Researcher: The target is a serine acetyltransferase from Actinomycetes, possibly one domain of it: MELLSELRNDLKVNRGQSKGQVVMVLYRLAHASRRPLDRRPRPHAVVVGAAYRLLVEWVLGVEIPWRTRIGSGVRIYHGVGLVINDRTVIGNNVGIRQNVTIGNKGSAGPCPVIEDDVEIGAGAIIVGGIRIGKGARIAAGALVTKDVPPGFTAIGNPSVLRPPRAVAADTTSA

The starting design is a 76-residue minibinder: SPPYFKSNLSDEDYDVLEQADDLEEYAARLEAMLAENPGLYVSEEYMDYAKTFIEADKSGNTKQFFKDFEAKQAAQ

Folding the sequences together gives this model.
Amino acid sequence: MELLSELRNDLKVNRGQSKGQVVMVLYRLAHASRRPLDRRPRPHAVVVGAAYRLLVEWVLGVEIPWRTRIGSGVRIYHGVGLVINDRTVIGNNVGIRQNVTIGNKGSAGPCPVIEDDVEIGAGAIIVGGIRIGKGARIAAGALVTKDVPPGFTAIGNPSVLRPPRAVAADTTSA
Amino acid sequence: SPPYFKSNLSDEDYDVLEQADDLEEYAARLEAMLAENPGLYVSEEYMDYAKTFIEADKSGNTKQFFKDFEAKQAAQ
Repeated sequence: MELLSELRNDLKVNRGQSKGQVVMVLYRLAHASRRPLDRRPRPHAVVVGAAYRLLVEWVLGVEIPWRTRIGSGVRIYHGVGLVINDRTVIGNNVGIRQNVTIGNKGSAGPCPVIEDDVEIGAGAIIVGGIRIGKGARIAAGALVTKDVPPGFTAIGNPSVLRPPRAVAADTTSA
Repeated sequence: SPPYFKSNLSDEDYDVLEQADDLEEYAARLEAMLAENPGLYVSEEYMDYAKTFIEADKSGNTKQFFKDFEAKQAAQ
């Protein structure tokens, strides 16, 4: 089973962030319990879902629904005040700090897609059916309501886009 | 090949560019900086990337921008 290797990786990438380690391990265990090999609901899944919500949402103050699609290598820094709608898609190697809101605009609207390698600063608000491109950076406190191209930084409220700084030619090409 | 954003701009040059209020002003400041300083350069890919996104955003066509980027990445 791949679950144990995912758990070991979650512990590894969240080293130094014990709350992030706990959140990601509990998320992986709860998320996996929803998907039995024969596709039938397991009888304990309801209890696991309730326990997950109590422990993670109420005790730890982190609202990441157990059905949310989250890729590998995700890092949670501090975690408190993190609120994510379950229709959000989070890619691989994403870093997320505290007090971040990711979800739909208004009721039942589309949710963001966070591509691989994105870094999300504390207090950012990312809403709507938008894409946050691979390797983008969302600055602390940014309000993001429009697409962010790969590699760009979104900064401010409302946010503006900054291109990445180019690499020095002498350093990266021979 | 990968989208290489190469330049010889210093951190101070970028600090000036990053004072721009939006991406269009950023591009305009960069063009002015290059025109005023012949020894400075940025790769063509850098200018094209920023300008292409500006046009996509203006026309409401950012879905196509991401599709084109994904296709380029898959070809590498």

Where do they meet?

Modeller: The binder's N-terminal loop and four helices cover a site made mostly of target loops, plus a short strand from Val160 to Arg162. Pro149, Pro150, Phe152, Pro163 and Pro164 offer nonpolar surface, while Arg131, Lys146, Asp147 and Arg165 supply charges. Residues numbered above 100 are the target's, and all substitutions are in the binder. Each verdict on binding comes from rating a predicted interface, so structures and outcomes alike are computed, not measured.

Researcher: How does Glu18Pro + Tyr49Phe, in helices 1 and 3, compare with the start?

Modeller: Predicted binding is far weaker, so the start remains the running best. Glu18 normally contacts the target's Arg162 and pairs with Arg165, while Tyr49 hydrogen-bonds to the Pro150 backbone. The variant cannot be placed reliably. Proline removes a charge and may disrupt the helix, and phenylalanine lacks the hydroxyl, so either could be responsible.

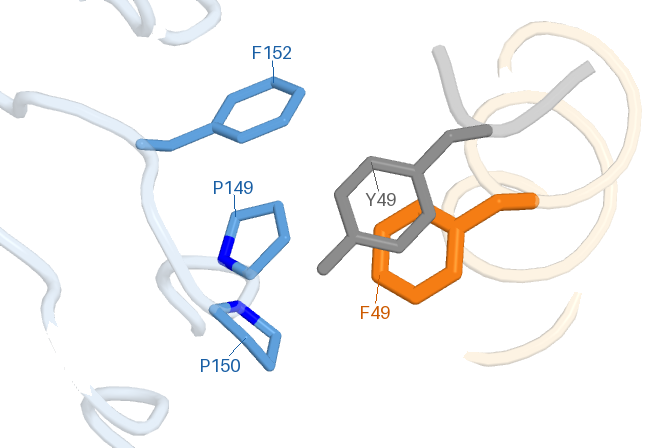
Tyr49Phe laid onto the earlier pose, with the old side chain gray, the new one orange, and target Pro149, Pro150 and Phe152 blue. In every panel, a dashed line is a polar contact in that particular model; the discussion ignores those that don't recur across predictions.

Researcher: What about Phe5Gly, in the N-terminal loop?

Modeller: It ranks better and becomes the running best. Glycine gives up the ring's contacts with target Pro164 and Ala166 but keeps the backbone hydrogen bond to Val167. The binder's Tyr4 now settles against Pro150 and Gly151 and hydrogen-bonds to the Gly151 backbone. A smaller, more flexible neighbour may let it get there.

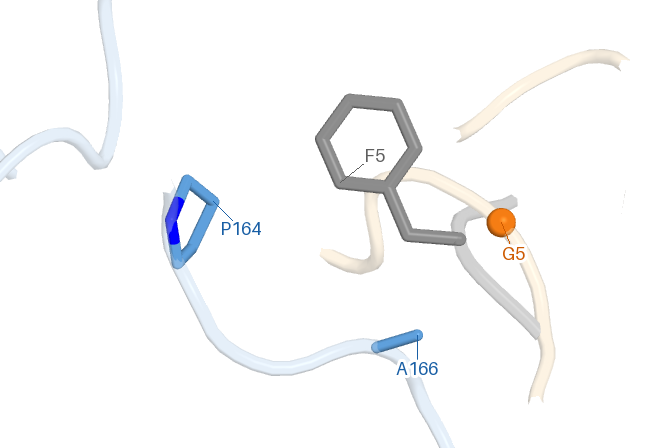
Phe5Gly beside target Pro164 and Ala166.

Researcher: And Pro3Tyr + Phe53Val, in that loop and helix 3?

Modeller: Predicted affinity falls sharply, and neither is kept. Pro3 has no consistent target contact, whereas Phe53 lies against Asp147, Pro149 and Leu161. Valine may be too short to fill that space, but the variant has no trustworthy pose, and losing the loop proline could also matter.

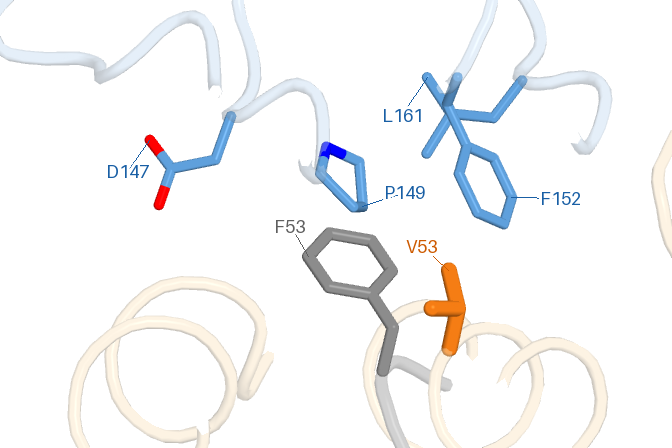
Phe53Val with target Asp147, Pro149, Phe152 and Leu161.

Researcher: What happens with Tyr4Asp + Asp21Trp, both in loops?

Modeller: The pair scores far below the running best and is dropped. Tyr4 covers target Pro150, Gly151 and Pro164, while Asp21 only grazes Val160. A short, charged aspartate probably suits those prolines poorly, though the bulky tryptophan may contribute. The variant's placement is too uncertain to show new contacts.

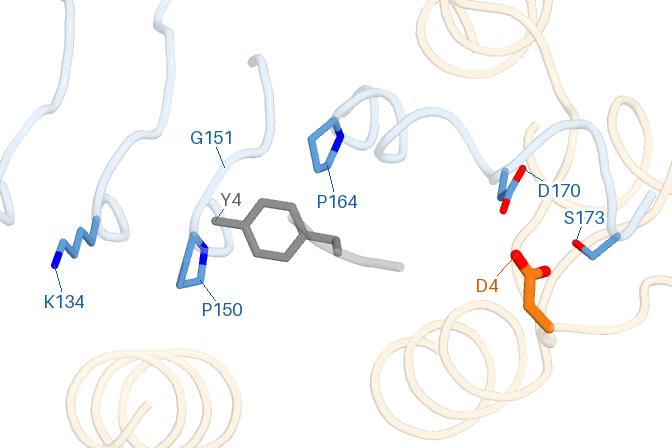
Tyr4Asp laid onto the earlier pose, near target Pro150, Gly151 and Pro164.

Researcher: How does Asp15Phe fare in helix 1?

Modeller: Predicted binding is about the same, so Asp15 stays. Its salt bridge to target Arg165 gives way to a glancing contact. The bridge seems dispensable, perhaps because the binder's Asp11 and Glu18 also pair with that arginine.

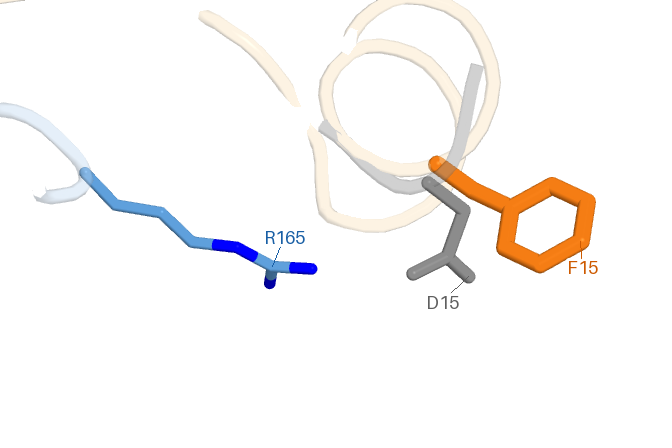
Asp15Phe beside target Arg165.

Researcher: And Tyr4Met, in the N-terminal loop?

Modeller: It ranks about level and is not adopted. Methionine keeps the contact with target Pro164 but loses Pro150 and Gly151, hydrogen bond included. Elsewhere, the binder's Glu18 gains a salt bridge to Arg162. A nonpolar chain may be enough here, or the new bridge may offset the loss.

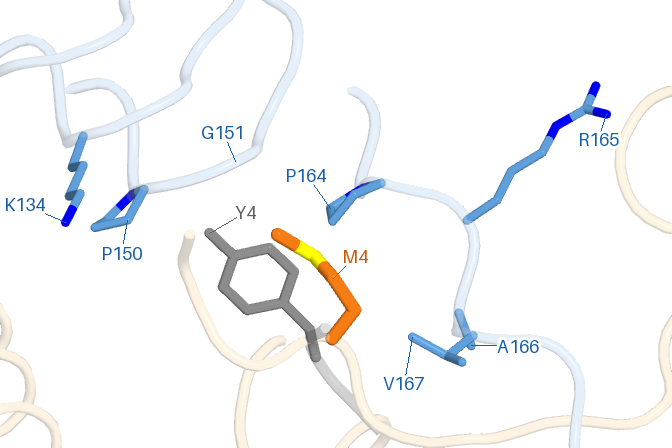
Tyr4Met among target residues including Pro150, Gly151 and Pro164.

Researcher: What does Asp21Asn do, in the loop after helix 1?

Modeller: Predicted affinity hardly moves, and Asp21 remains. Both residues merely brush target Val160, so the charge here seems to matter little. The bridge from the binder's Glu18 to Arg162 appears again, without a clear benefit.

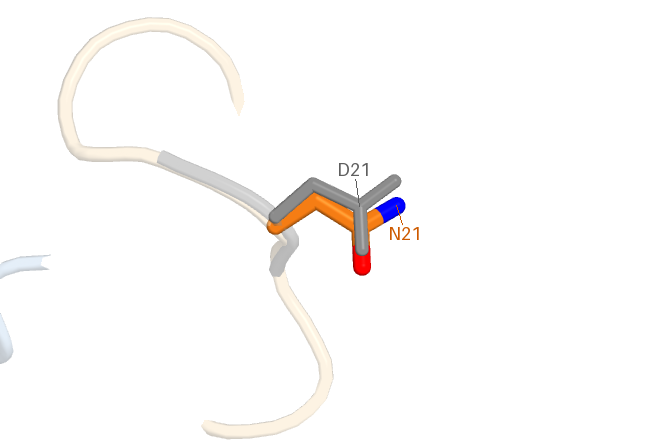
Asp21Asn, with no target residue near enough to draw.

Researcher: How about Leu23Met + Tyr46Phe, in helices 2 and 3?

Modeller: That variant comes out behind in the prediction and is set aside. Methionine retains leucine's contacts with target Phe152 and Pro163 and adds Leu161. Phe46 still meets Ala166 but, without a hydroxyl, cannot hydrogen-bond to the Pro164 backbone. That loss is a plausible cause, though it is not isolated.

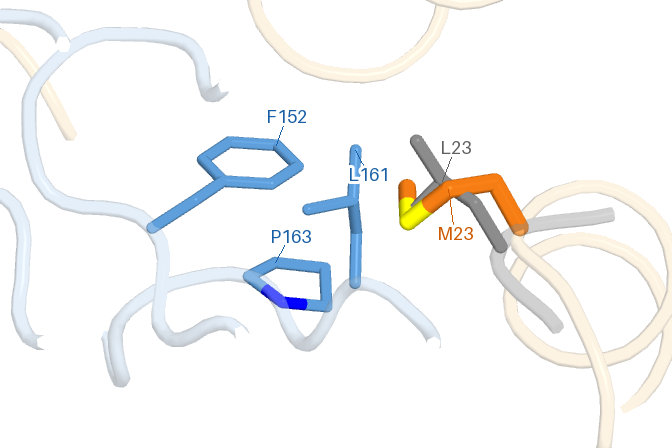
Leu23Met with target Phe152, Leu161 and Pro163.

Researcher: And Asp15Glu, in helix 1?

Modeller: It scores about even with the running best, which stands. Despite keeping the charge, glutamate makes only marginal contact with target Arg165, while the binder's Leu23 picks up Leu161. As with phenylalanine, losing this salt bridge appears to cost little.

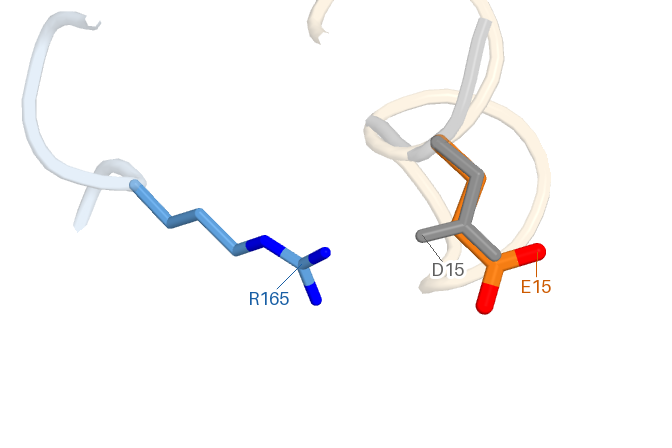
Asp15Glu beside target Arg165.

Researcher: What comes of Leu23Tyr + Phe65Trp, in helices 2 and 4?

Modeller: Predicted binding is stronger, and both are carried forward. Tyr23 keeps target Pro163 but leaves Phe152, Trp65 spans Pro149 and Pro150 where phenylalanine reaches only Pro149, and the binder's Ala50 now meets Pro163. Broad aromatic faces stack well against proline rings, which may explain the gain, but the credit belongs to the pair.

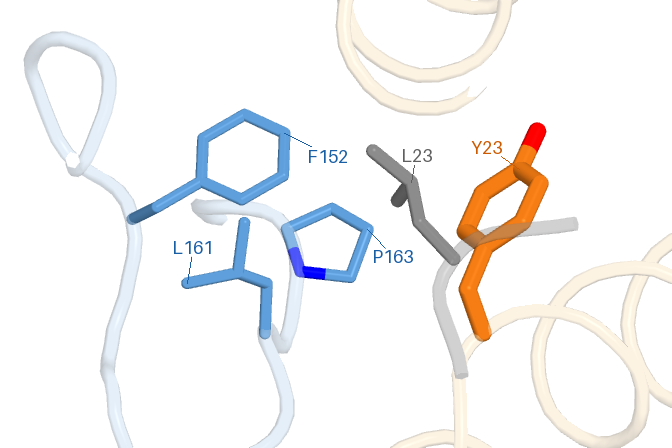
Leu23Tyr with target Phe152, Leu161 and Pro163.

Researcher: And Ala50Ile + Glu70Asp, in helices 3 and 4?

Modeller: Predicted affinity rises, making this the running best. Ile50 rests on target Pro163, without alanine's Phe152 contact. Asp70 preserves the salt bridge to Arg131 and no longer sits close to the like-charged Glu115. The binder's Tyr23 gains contact and a backbone hydrogen bond with Leu161, Phe66 adds Val148, and Phe53 loses Asp147. Less repulsion, snugger packing or both could be at work.

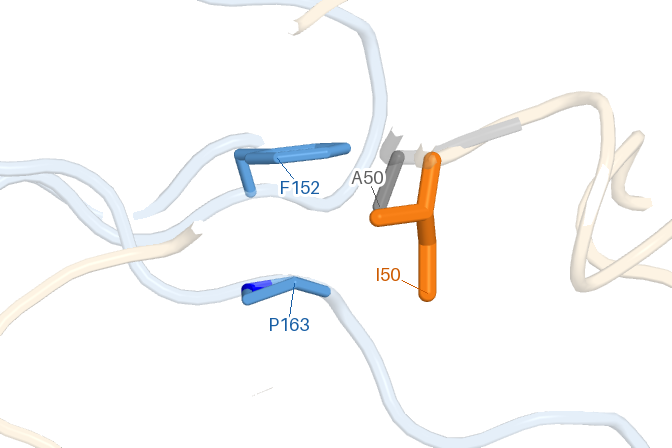
Ala50Ile beside target Phe152 and Pro163.

Researcher: How does Thr62Asn + Lys63His, both in helix 4, compare?

Modeller: It ranks worse, so neither is kept. Asn62 still touches target Asp147 but loses threonine's hydrogen bond to it. His63 hydrogen-bonds to Asp147, replacing lysine's salt bridge there and its bond to the Gly129 backbone. The binder's Tyr23 also loses its backbone bond. Histidine, shorter and mostly neutral, may be a poorer partner for the aspartate, though the effects cannot be separated.

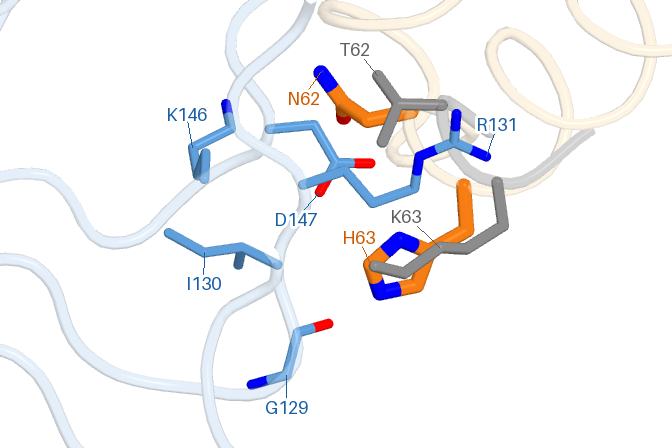
Thr62Asn + Lys63His near target Gly129, Arg131 and Asp147.

Researcher: What about Asp21Tyr + Tyr23Val, around the start of helix 2?

Modeller: The prediction is essentially a tie, and the running best is unchanged. Tyr21 makes fuller contact with target Val160 than aspartate does. Val23 stops nestling against Leu161 but retains the backbone hydrogen bond to it and the Pro163 contact. Either the ring at 23 is dispensable or the changes compensate.

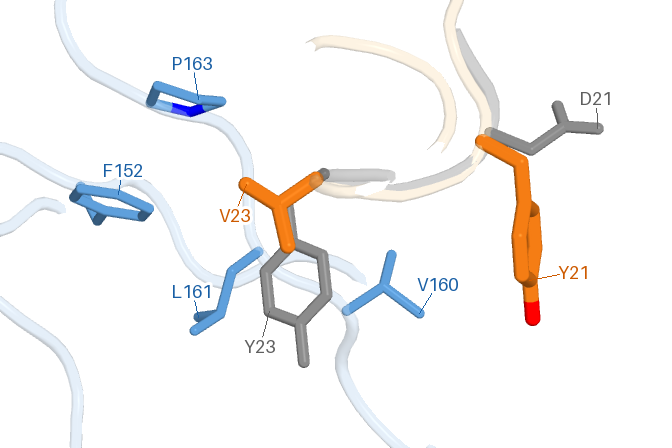
Asp21Tyr + Tyr23Val with target Phe152, Val160, Leu161 and Pro163.

Researcher: And Ser7Pro + Tyr14Trp, in the N-terminal loop and helix 1?

Modeller: Predicted binding is weaker, and both are discarded. Ser7 pairs its backbone with target Val167 and Ala169, whereas proline, lacking an amide hydrogen, only skims Arg165 and Asp170. Trp14 stays against Arg165 but loses tyrosine's bond to the Ala166 backbone. The pose shifts: despite some new contacts, the binder's Gly5 releases Val167, Tyr4 loses packing, and Glu45 approaches the like-charged Asp170. The broken backbone bonds probably matter, and either substitution may contribute.

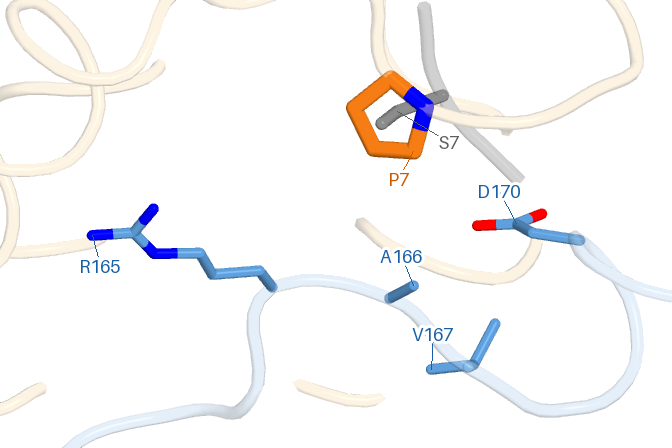
Ser7Pro with target Arg165, Ala166, Val167 and Asp170.

Researcher: What does Pro2Arg + Tyr14Glu do in those same segments?

Modeller: It scores far below the running best and is not retained. Arg2 touches target Val167 as proline does. Glu14 keeps the Arg165 contact and Ala166 hydrogen bond, and adds packing against Ala166 and Val167. Elsewhere, contacts come and go, with the binder's Ser7 losing its Ala169 bond and Glu18 its packing against Arg162. These changes do not readily explain so large a drop.

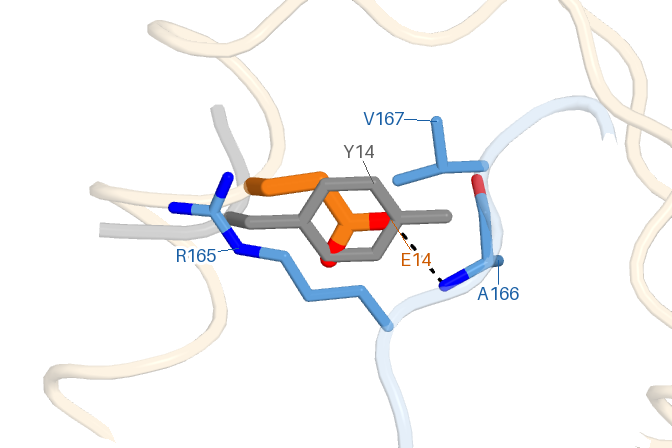
Tyr14Glu with target Arg165, Ala166 and Val167.

Researcher: How about Tyr23Arg + Phe66Tyr, in helices 2 and 4?

Modeller: The pair comes out behind in the prediction and is left out. Arg23 still lies against target Leu161 but loses the backbone bond and Pro163. Tyr66 trades phenylalanine's packing against Gly133 and Pro149 for hydrogen bonds to the Gly133 and Val148 backbones. Added polarity may fit these largely nonpolar contacts poorly, at either position.

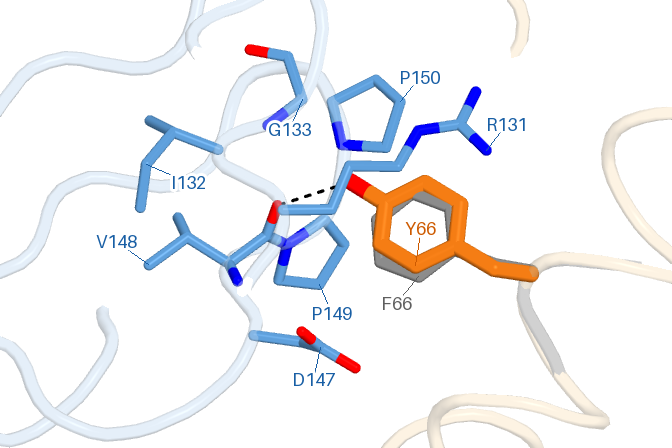
Phe66Tyr among target residues including Gly133, Val148, Pro149 and Pro150.

Researcher: Which design ranks highest overall?

Modeller: The one carrying Phe5Gly + Leu23Tyr + Ala50Ile + Phe65Trp + Glu70Asp, with a confidently modelled interface and far stronger predicted binding than the start: SPPYGKSNLSDEDYDVLEQADDYEEYAARLEAMLAENPGLYVSEEYMDYIKTFIEADKSGNTKQWFKDFDAKQAAQ

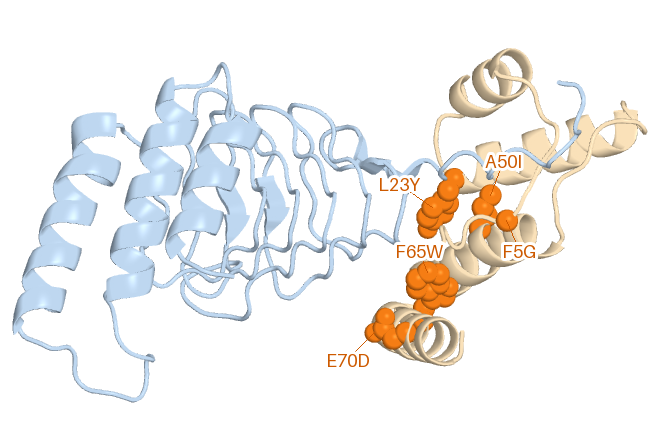
The whole final complex, with the target pale blue, the binder pale orange, and side chains that differ from the start as orange spheres.

Researcher: So what does this target want from a binder?

Modeller: The predictions favor aromatic and nonpolar cover for its prolines: the binder's Phe53, Trp65, Phe66 and Phe69 around Pro149 and Pro150, and Tyr23, Tyr26 and Ile50 on Pro163. They also favor hydrogen bonds to the target's backbone, from the main chain at binder positions 5, 7 and 23 and from tyrosines 14, 46 and 49. Glycine suits position 5, beside tyrosine or methionine at 4.

Around that core, the favored design matches charges: Asp11 and Glu18 with target Arg165, Asp57 with Lys146, Asp70 with Arg131, and Lys63, assisted by Thr62, with Asp147. Binder position 15 is tolerant, and 21 accepts asparagine.

The predictions argue against proline at 7 or 18, acids at 4 or 14, a small residue at 53, removing the hydroxyl at 46 or 49, replacing Thr62 and Lys63, and arginine at 23 with tyrosine at 66. Each warning comes from paired substitutions, so the blame on any one position remains an inference.